Client: My target is an HTH ArsR-type domain-containing protein from Anaerolineaceae.

Target sequence: MPENDLKPVFDVNDLQTMKVLVSRLRLKVLRVLIDQPSTIREVARELNIPPNRLYYHFSLLEQCGAIRVVETRLIAGILENRYRAVARKYQVKPDLLEEELGENTPVAKQSSLPSVEQEKSL

Starting minibinder: NDENPPVLRGLSKDDRELFLTMKEMVKGLYEQTGDKEKNIKLFRILVREQFGNREDLVKEFRRRVFGEQ

Here is the predicted structure of the unmutated complex.
């Protein structure tokens, strides 16, 4: 069905994005969304976890560009987003090896809030 | 031994799948760059993030990707 929705490759160009993707739960979410467009509740059902465990993870994936909203529907007075992966494959690119691997994670750490840090991949 | 060094047999299914995914992503980068040392450094960072201080997993990556002992 949606073979034309996905570009062949998403380039992972920085360590921050790679850390978002390299997570047991977020990889499972991503695999579902590569397979088919889904709402958060549908993914939660597929993975057999409570939906409230996924909102932050979806926000991290969307923020780094790995997934995007492909449809929004009004259901029972509430807007609900359906997401899809942006690519069939997620590939790390050489740019990541440049300054991002200095271990000295420079200053540029402050997005307005440290939510990107997702305290939880830990 | 019939499978792998014990390091992989000791991982849960989810942990083993994550290790293998990390290995493929970093191996793909090595195939693009030829930079062995940076790829090992990257893999070590990811291991520390997801598994803690597990140099045995870094050694296993090196064995699988670079043929090291």
């Amino acid at each position: 069905m949606p073979e034309n929705d996905l570009k062949p490759v998403f380039d992972v160009n920085d360590l921050q994005t790679m850390k978002v993707l390299v997570s047991r739960l977020r990889l499972k979410v991503l695999r579902v969304l590569i397979d088919q467009p889904s709402t958060i509740r549908e993914v939660a059902r597929e993975l057999n976890i409570p939906p409230n465990r996924l909102y932050y993870h979806f926000s991290l994936l969307e923020q780094c560009g790995a997934i995007r909203v492909v449809e929004t529907r009004l259901i029972a007075g509430i807007l609900e987003n359906r997401y899809r992966a942006v690519a069939r494959k997620y590939q790390v690119k050489p740019d990541l090896l440049e300054e991002e691997l200095g271990e000295n994670t420079p200053v540029a750490k402050q997005s307005s809030l440290p939510s990107v840090e997702q305290e939880k991949s830990l | 031994n019939d499978e792998n060094p014990p390091v992989l047999r000791g991982l849960s299914k989810d942990d083993r799948e994550l290790f293998l995914t990390m290995k493929e992503m970093v191996k793909g980068l090595y195939e693009q760059t030829g930079d062995k040392e940076k790829n090992i450094k990257l893999f070590r960072i990811l291991v520390r993030e997801q598994f803690g201080n597990r140099e045995d997993l870094v050694k296993e990556f090196r064995r699988r990707v670079f043929g090291e002992q």

What is the site like?

Consultant: It is mostly helical, with a hydrophobic surface formed by target Met18, Val22, Val92, Pro94, Leu96, Leu97 and Leu101, bordered by the target's basic Lys19, Arg24 and Lys28. The first two helices of the 69-residue binder lie against it. Every structure and binding outcome here is computed, not measured. Each mutant is compared with the reference, the best binder so far.

Client: What does Leu29Ile/Leu42Met/Glu49Asp/Gln50His do to the starting binder?

Consultant: It is predicted to weaken binding greatly. In the reference, binder Leu29 and Leu42 cover the patch around target Leu97, Gln50 hydrogen-bonds to target Val22 and Arg24, and Glu49 grazes target Lys19. The mutant has no reliable placement, so shape may matter even when hydrophobicity is kept, though no single mutation can be blamed.

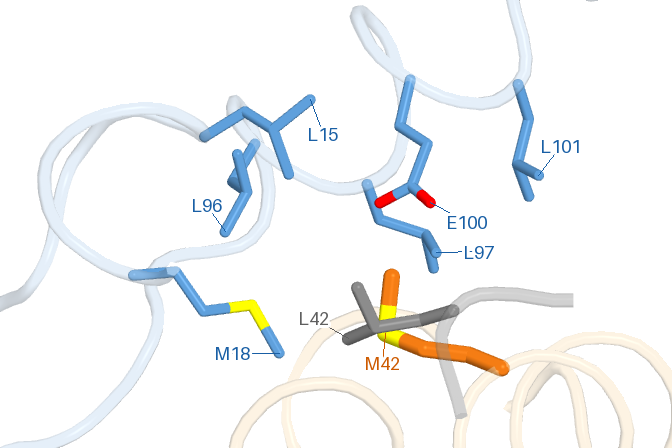
Leu42Met, with the old side chain gray, the new one orange, and target residues including Met18, Leu96 and Leu97 blue. Throughout, dashed lines are the polar contacts of just the one model drawn; the text follows the consensus of the predictions, so the two can differ.

Client: And Asp15Glu/Glu17Val/Lys38Glu/Glu49Lys?

Consultant: That set is predicted to be very harmful, leaving no dependable pose. Binder Asp15 normally forms a salt bridge with target Arg24, Lys38 rests on target Leu97, and Glu17 is peripheral. A longer acid might misalign the bridge, while lysine at 49 could repel target Lys19.

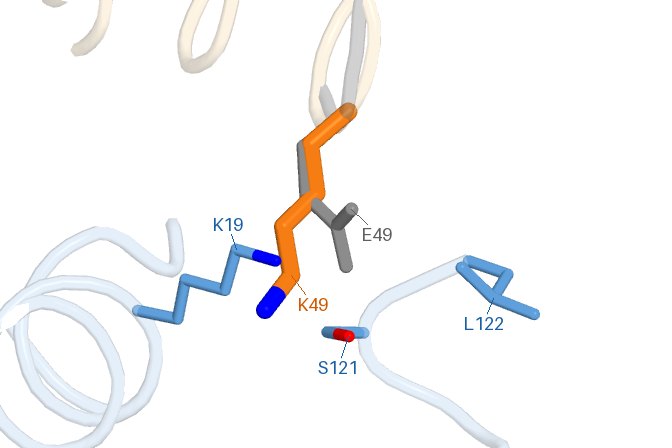
Glu49Lys with target Lys19, Ser121 and Leu122.

Client: How does Met25Leu/Gln32Arg/Gln50Lys fare?

Consultant: It is predicted to diminish binding. Binder Leu25 keeps target Met18 but loses target Val92, and Arg32 gives up glutamine's hydrogen bonds to target Val92 and Lys93. Binder Lys50 still bonds to the target backbone, but sits near target Arg26, a like charge. The salt bridges from binder Asp14 and Asp15 disappear, and a new one from Glu17 to target Arg24 apparently cannot compensate.

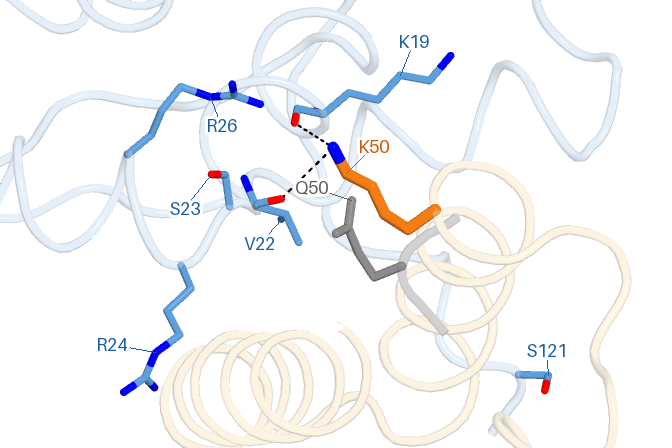
Gln50Lys with target Lys19, Val22, Arg24 and Arg26.

Client: What about Leu18Asp/Lys38Arg/Lys41Gln/Leu42Ile?

Consultant: This is predicted to impair binding. The pose shifts, and binder Arg38 gains a salt bridge to target Glu103. However, Asp18 trades packing against target Val22 and Arg24 for a backbone hydrogen bond, Gln41 lets go of target Leu101, and Ile42 loses target Leu96. Binder Asp14 and Asp15 also lose their bridges, so the losses seem to outweigh the gains.

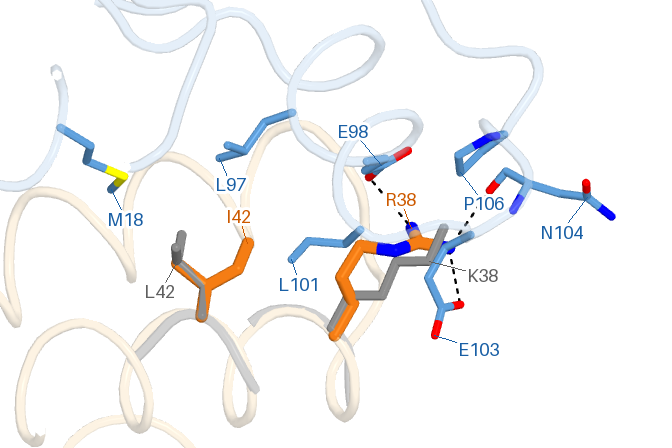
Lys38Arg/Leu42Ile with target Met18, Leu97, Glu98 and Glu103.

Client: What happens with Thr21Lys/Leu29Gln/Lys38Tyr?

Consultant: The combination is predicted to weaken binding sharply, with no credible complex. Binder Thr21 lies against target Leu27, and Leu29 and Lys38 share target Leu97. Polar glutamine probably suits that greasy surface poorly, although the added charge at 21 or ring at 38 could also contribute.

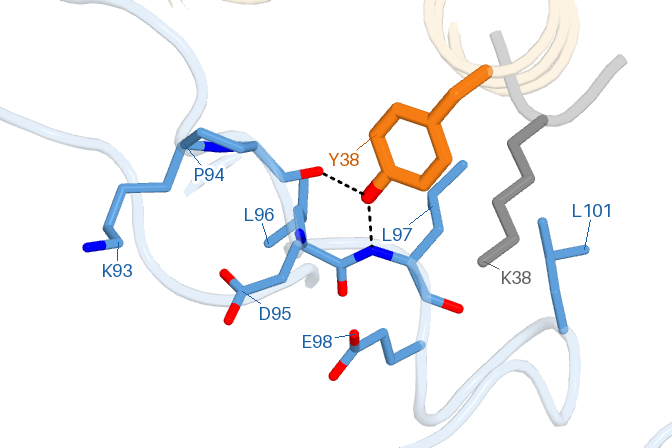
Lys38Tyr with target Pro94, Leu97 and Glu98.

Client: And Asp14Thr/Leu18Lys/Leu29Arg/Asn39Gln?

Consultant: These are predicted to be severely harmful. Binder Asn39 is marginal, but Asp14 pairs with target Lys28, and both leucines pack against the target from helix 1. Removing an acid and adding positive charges plausibly conflicts with a hydrophobic site edged by bases. No trustworthy pose shows the new contacts.

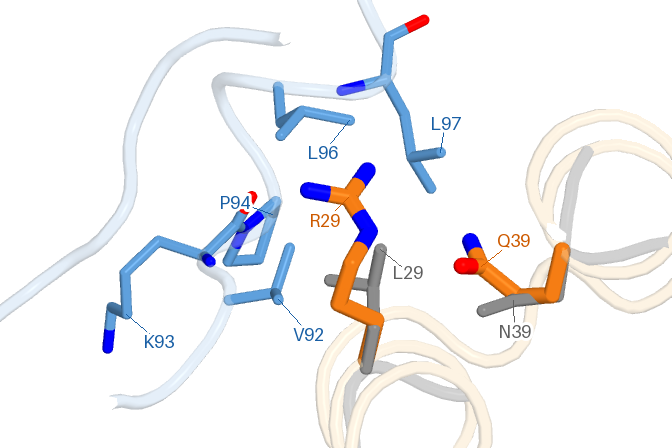
Leu29Arg/Asn39Gln with target Val92, Lys93, Pro94 and Leu97.

Client: What is expected of Glu17Asp/Leu18Tyr/Thr33Met/Lys38Phe?

Consultant: It is predicted to impair binding heavily, and its placement is uncertain. In the reference, binder Leu18, Thr33 and Lys38 meet target Val22, Pro94 and Leu97 respectively, while Glu17 skims target Arg31. Larger side chains may crowd surfaces that are already covered.

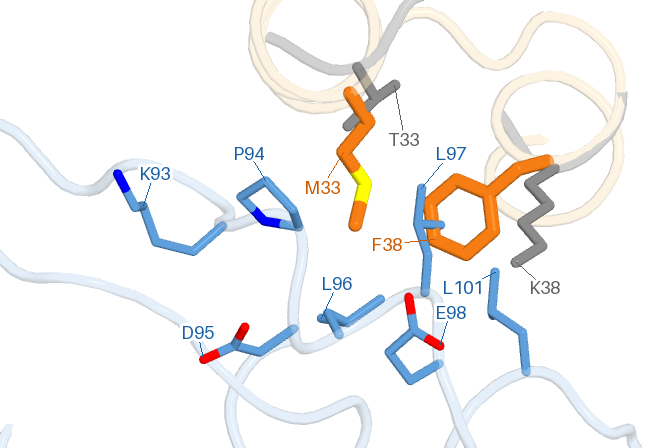
Lys38Phe/Thr33Met with target Pro94, Leu97 and Leu101.

Client: How about Asp35Asn/Ile45Leu/Gln50Asn?

Consultant: This is predicted to improve binding, and it becomes the reference. On binder helix 2, Leu45 settles against target Leu15 and Lys19, which isoleucine only brushed. The shorter Asn50 retains hydrogen bonds to the target's Val22 backbone and Arg24, and binder Leu46 now reaches target Val22. Binder loop position 35 makes no lasting contact either way. Closer helix packing is a plausible cause, but no mutation is isolated.

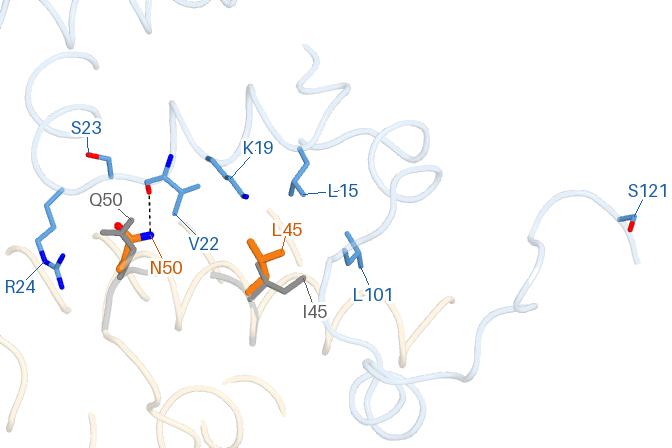
Gln50Asn/Ile45Leu with target Leu15, Lys19, Val22 and Arg24.

Client: What does Gln32Ile/Arg44His/Leu45Trp do?

Consultant: It is predicted to diminish binding drastically, with no settled pose. Binder Gln32 touches target Pro94, and Arg44 has no steady partner. Tryptophan may be too bulky where Leu45 fits against target Leu15 and Lys19.

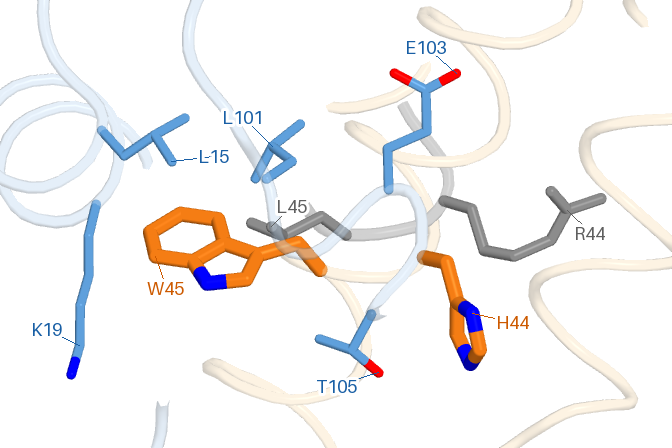
Leu45Trp/Arg44His with target Leu15, Lys19 and Leu101.

Client: And Lys38Arg/Lys41Ala/Leu42Ser/Arg44Lys?

Consultant: Together they are predicted to be very harmful. Binder Lys41 and Arg44 offer little contact, whereas Lys38 engages target Leu97 and Leu42 nestles among target Met18, Leu96 and Leu101. Small, polar serine would probably leave that space unfilled, though the mutant cannot be placed reliably.

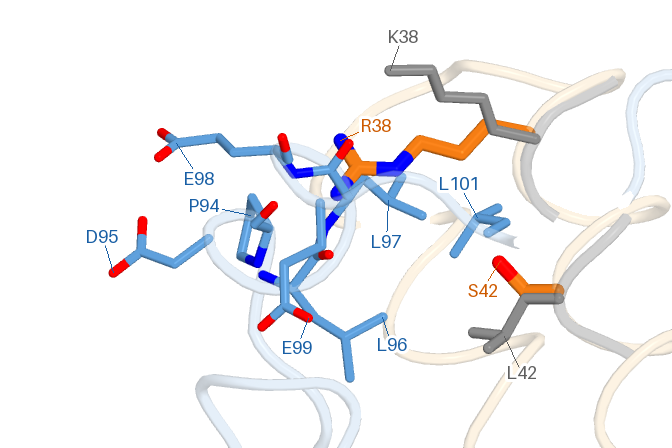
Leu42Ser/Lys38Arg with target Leu96, Leu97 and Leu101.

Client: What comes of Arg9Lys/Met25Gln/Gln32Lys/Arg64Gln?

Consultant: This mutant is predicted to strengthen binding, and all its mutations carry forward. Binder Met25 lay against target Met18 and Val22; Gln25 instead meets target Val92, Lys120 and Leu122, its amide bonding to the backbone of target Ser121. Binder Lys32 keeps the contact with target Pro94, and Leu42 regains target Leu97. Binder positions 9, in a loop, and 64, in helix 3, have no steady partners. The credit belongs to the set.

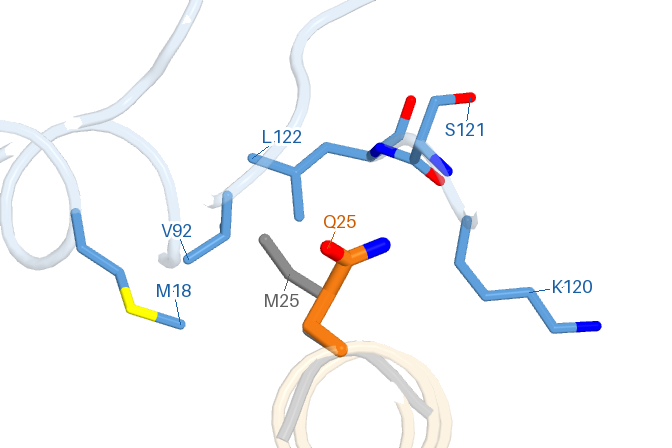
Met25Gln with target Met18, Val92, Lys120, Ser121 and Leu122.

Client: How does Leu29Phe/Lys32Val/Leu46His/Glu49Tyr compare?

Consultant: It is predicted to weaken binding markedly, with no convincing arrangement. In the new reference, binder Glu49 forms a salt bridge with target Lys19, which tyrosine cannot replace. Histidine adds polarity where Leu46 covers target Met18 and Val22, and the changes at 29 and 32 may disturb the fit around target Pro94.

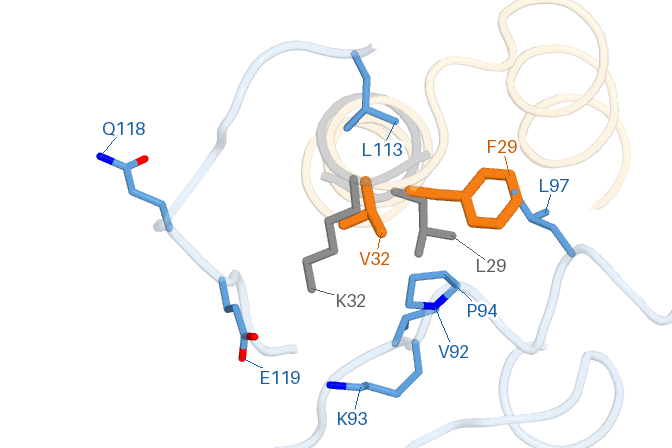
Leu29Phe/Lys32Val with target Val92, Lys93 and Pro94.

Client: And Leu18Tyr/Glu24Asp/Leu42Val/Phe51Glu?

Consultant: These are predicted to impair binding greatly, leaving the new contacts unresolved. Binder Leu18 fits along target Val22, Ser23 and Arg24, where tyrosine may be too large, while valine may fall short of Leu42's reach to target Met18 and Leu96. Binder Glu24 and Phe51 hardly meet the target, though losing the ring could affect the binder's fold.

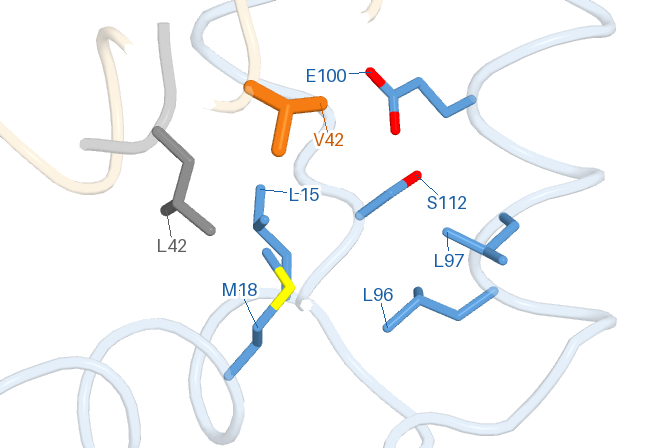
Leu42Val with target Met18, Leu96 and Leu97.

Client: What about Thr33Ile/Leu45Gln/Glu49Asp?

Consultant: That is predicted to be strongly harmful, and no clear pose emerges. Binder Thr33 sits against target Pro94, while Leu45 and Glu49 both hold target Lys19. Glutamine is less hydrophobic than leucine, and aspartate is shorter than glutamate, so both packing and charge pairing could suffer.

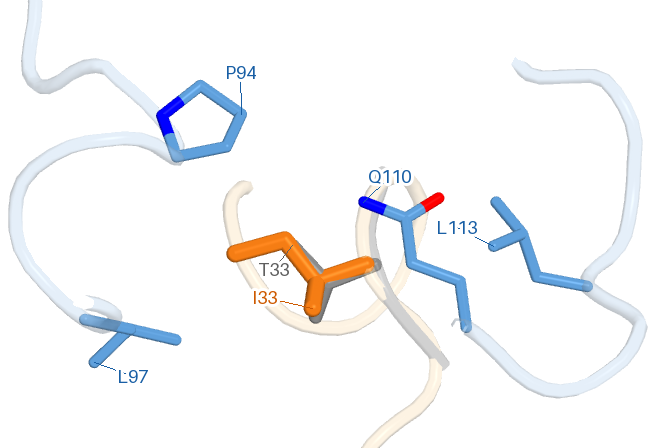
Thr33Ile with target Pro94 and Leu97.

Client: What follows from Asp15Trp/Thr21Met/Lys38Phe/Asn50Asp?

Consultant: It is predicted to diminish binding steeply, without a dependable complex. Binder Thr21 is peripheral, but tryptophan removes Asp15's charge pairing with target Arg24. Aspartate cannot donate Asn50's hydrogen bond to the backbone of target Val22, and a rigid ring may not follow Lys38's path across target Leu97 and Leu101.

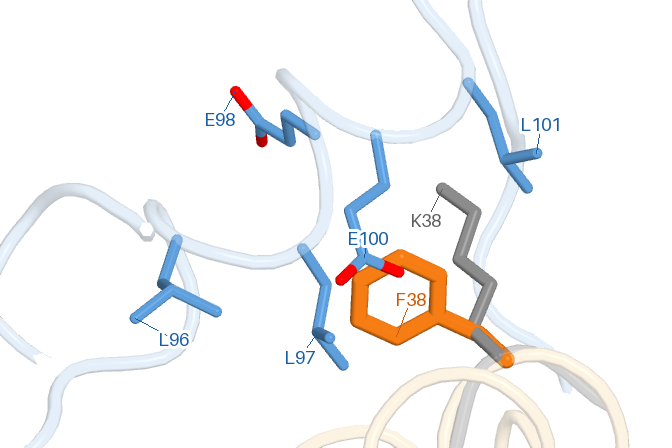
Lys38Phe with target Leu97, Glu98 and Leu101.

Client: And Asp14Ala/Asp15Gln/Lys32Leu/Leu46His?

Consultant: This set is predicted to weaken binding severely. It removes the binder acids that pair with target Lys28 and Arg24, alters the side chain on target Pro94, and again offers histidine to hydrophobic target Met18 and Val22. Any of these could explain why no firm pose appears.

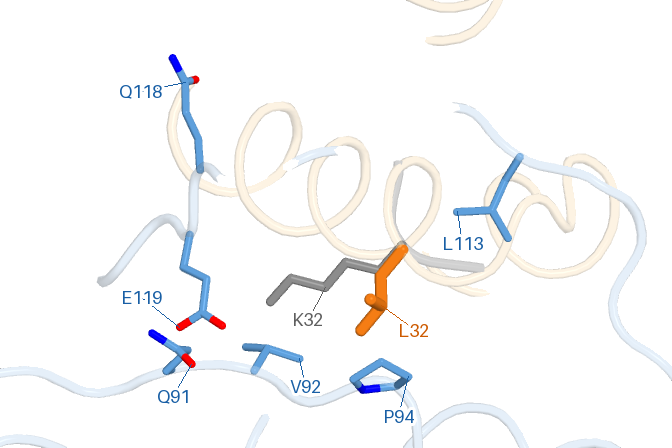
Lys32Leu with target Gln91, Val92 and Pro94.

Client: How does Leu18Ala/Leu42Val/Glu49Phe do?

Consultant: It is predicted to be highly harmful, with its position on the target undefined. Shortening both binder leucines probably thins the packing on target Val22, Met18 and Leu96, and phenylalanine forfeits the salt bridge to target Lys19.

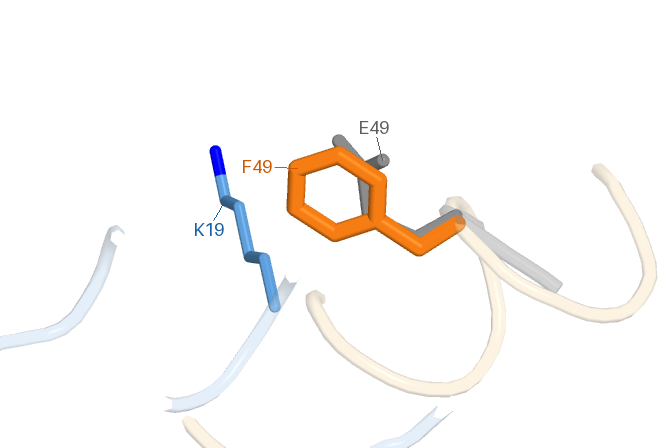
Glu49Phe with target Lys19.

Client: What about Thr21Val/Val26Ile/Asn39Ser?

Consultant: It is predicted to boost binding and takes over as the reference. Binder Val21 only grazes target Leu27 and Arg31, and Ile26 target Met18, much as their predecessors did. On helix 2, Ser39 gains a faint touch on target Leu97. These contacts do not explain the gain.

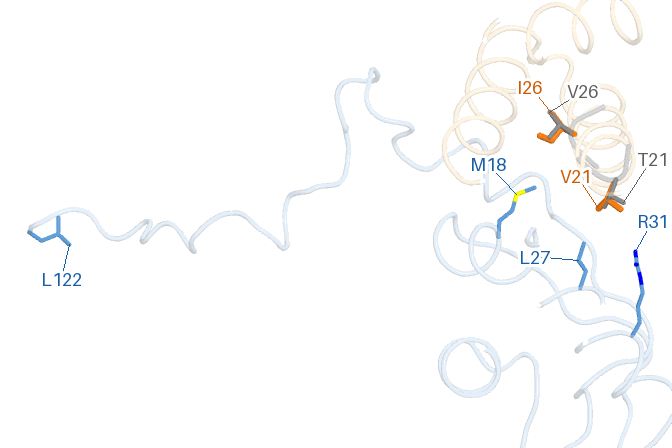
Thr21Val/Val26Ile with target Met18, Leu27 and Arg31.

Client: And Gln25Met/Lys32Asn/Leu46Met?

Consultant: This is predicted to be harmless, with binding about unchanged, so the reference stays. Binder Gln25 by now only brushes target Val92, whereas Met25 packs against it and target Met18. Binder Met46 keeps leucine's partners and Glu17 gains a salt bridge to target Arg31, but Asn32 loses target Pro94. The gains and loss may cancel.

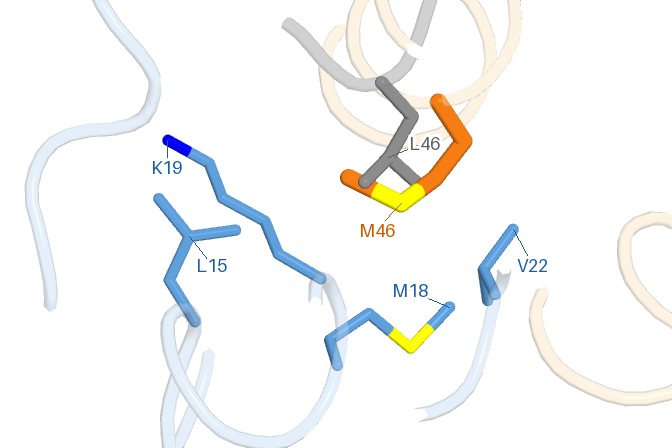
Leu46Met with target Met18 and Val22.

Client: Which design is best overall?

Consultant: The one carrying Arg9Lys/Thr21Val/Met25Gln/Val26Ile/Gln32Lys/Asp35Asn/Asn39Ser/Ile45Leu/Gln50Asn/Arg64Gln. Together these are predicted to improve binding greatly over the start.

Final sequence: NDENPPVLKGLSKDDRELFLVMKEQIKGLYEKTGNKEKSIKLFRLLVRENFGNREDLVKEFRRQVFGEQ

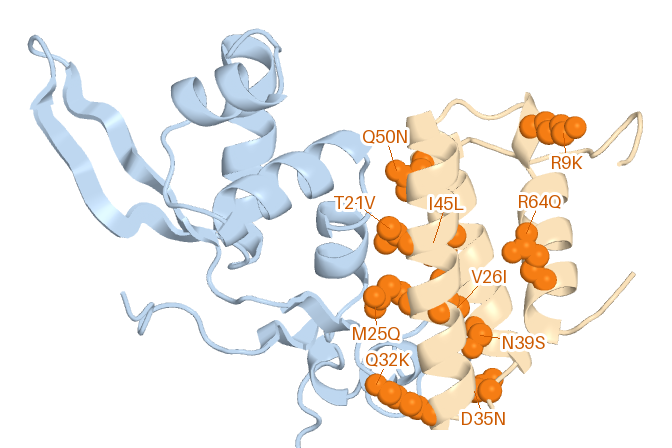
The final complex, with the target pale blue, the binder pale orange, and side chains that differ from the start as orange spheres.

Client: So what does this target want from a binder?

Consultant: The predictions favor a leucine-rich face: binder Leu18 against target Val22, Leu29 against target Val92 and Leu97, Leu42 against target Met18, Leu96 and Leu97, Leu45 against target Leu15 and Lys19, and Leu46 against target Met18 and Val22. Methionine also appears tolerable at 46. Binder Met22, Lys32, Thr33 and Lys38 extend the packing.

Around that face, they favor acids at binder positions 14, 15 and 49, paired with target Lys28, Arg24 and Lys19 respectively, and a neutral amide at 50 that bonds to the backbone of target Val22. They disfavor designs that remove those acids, put an aromatic ring at 38, or replace the leucines with smaller, polar, charged or aromatic side chains. Because the mutations come in groups, each single-position preference remains an inference.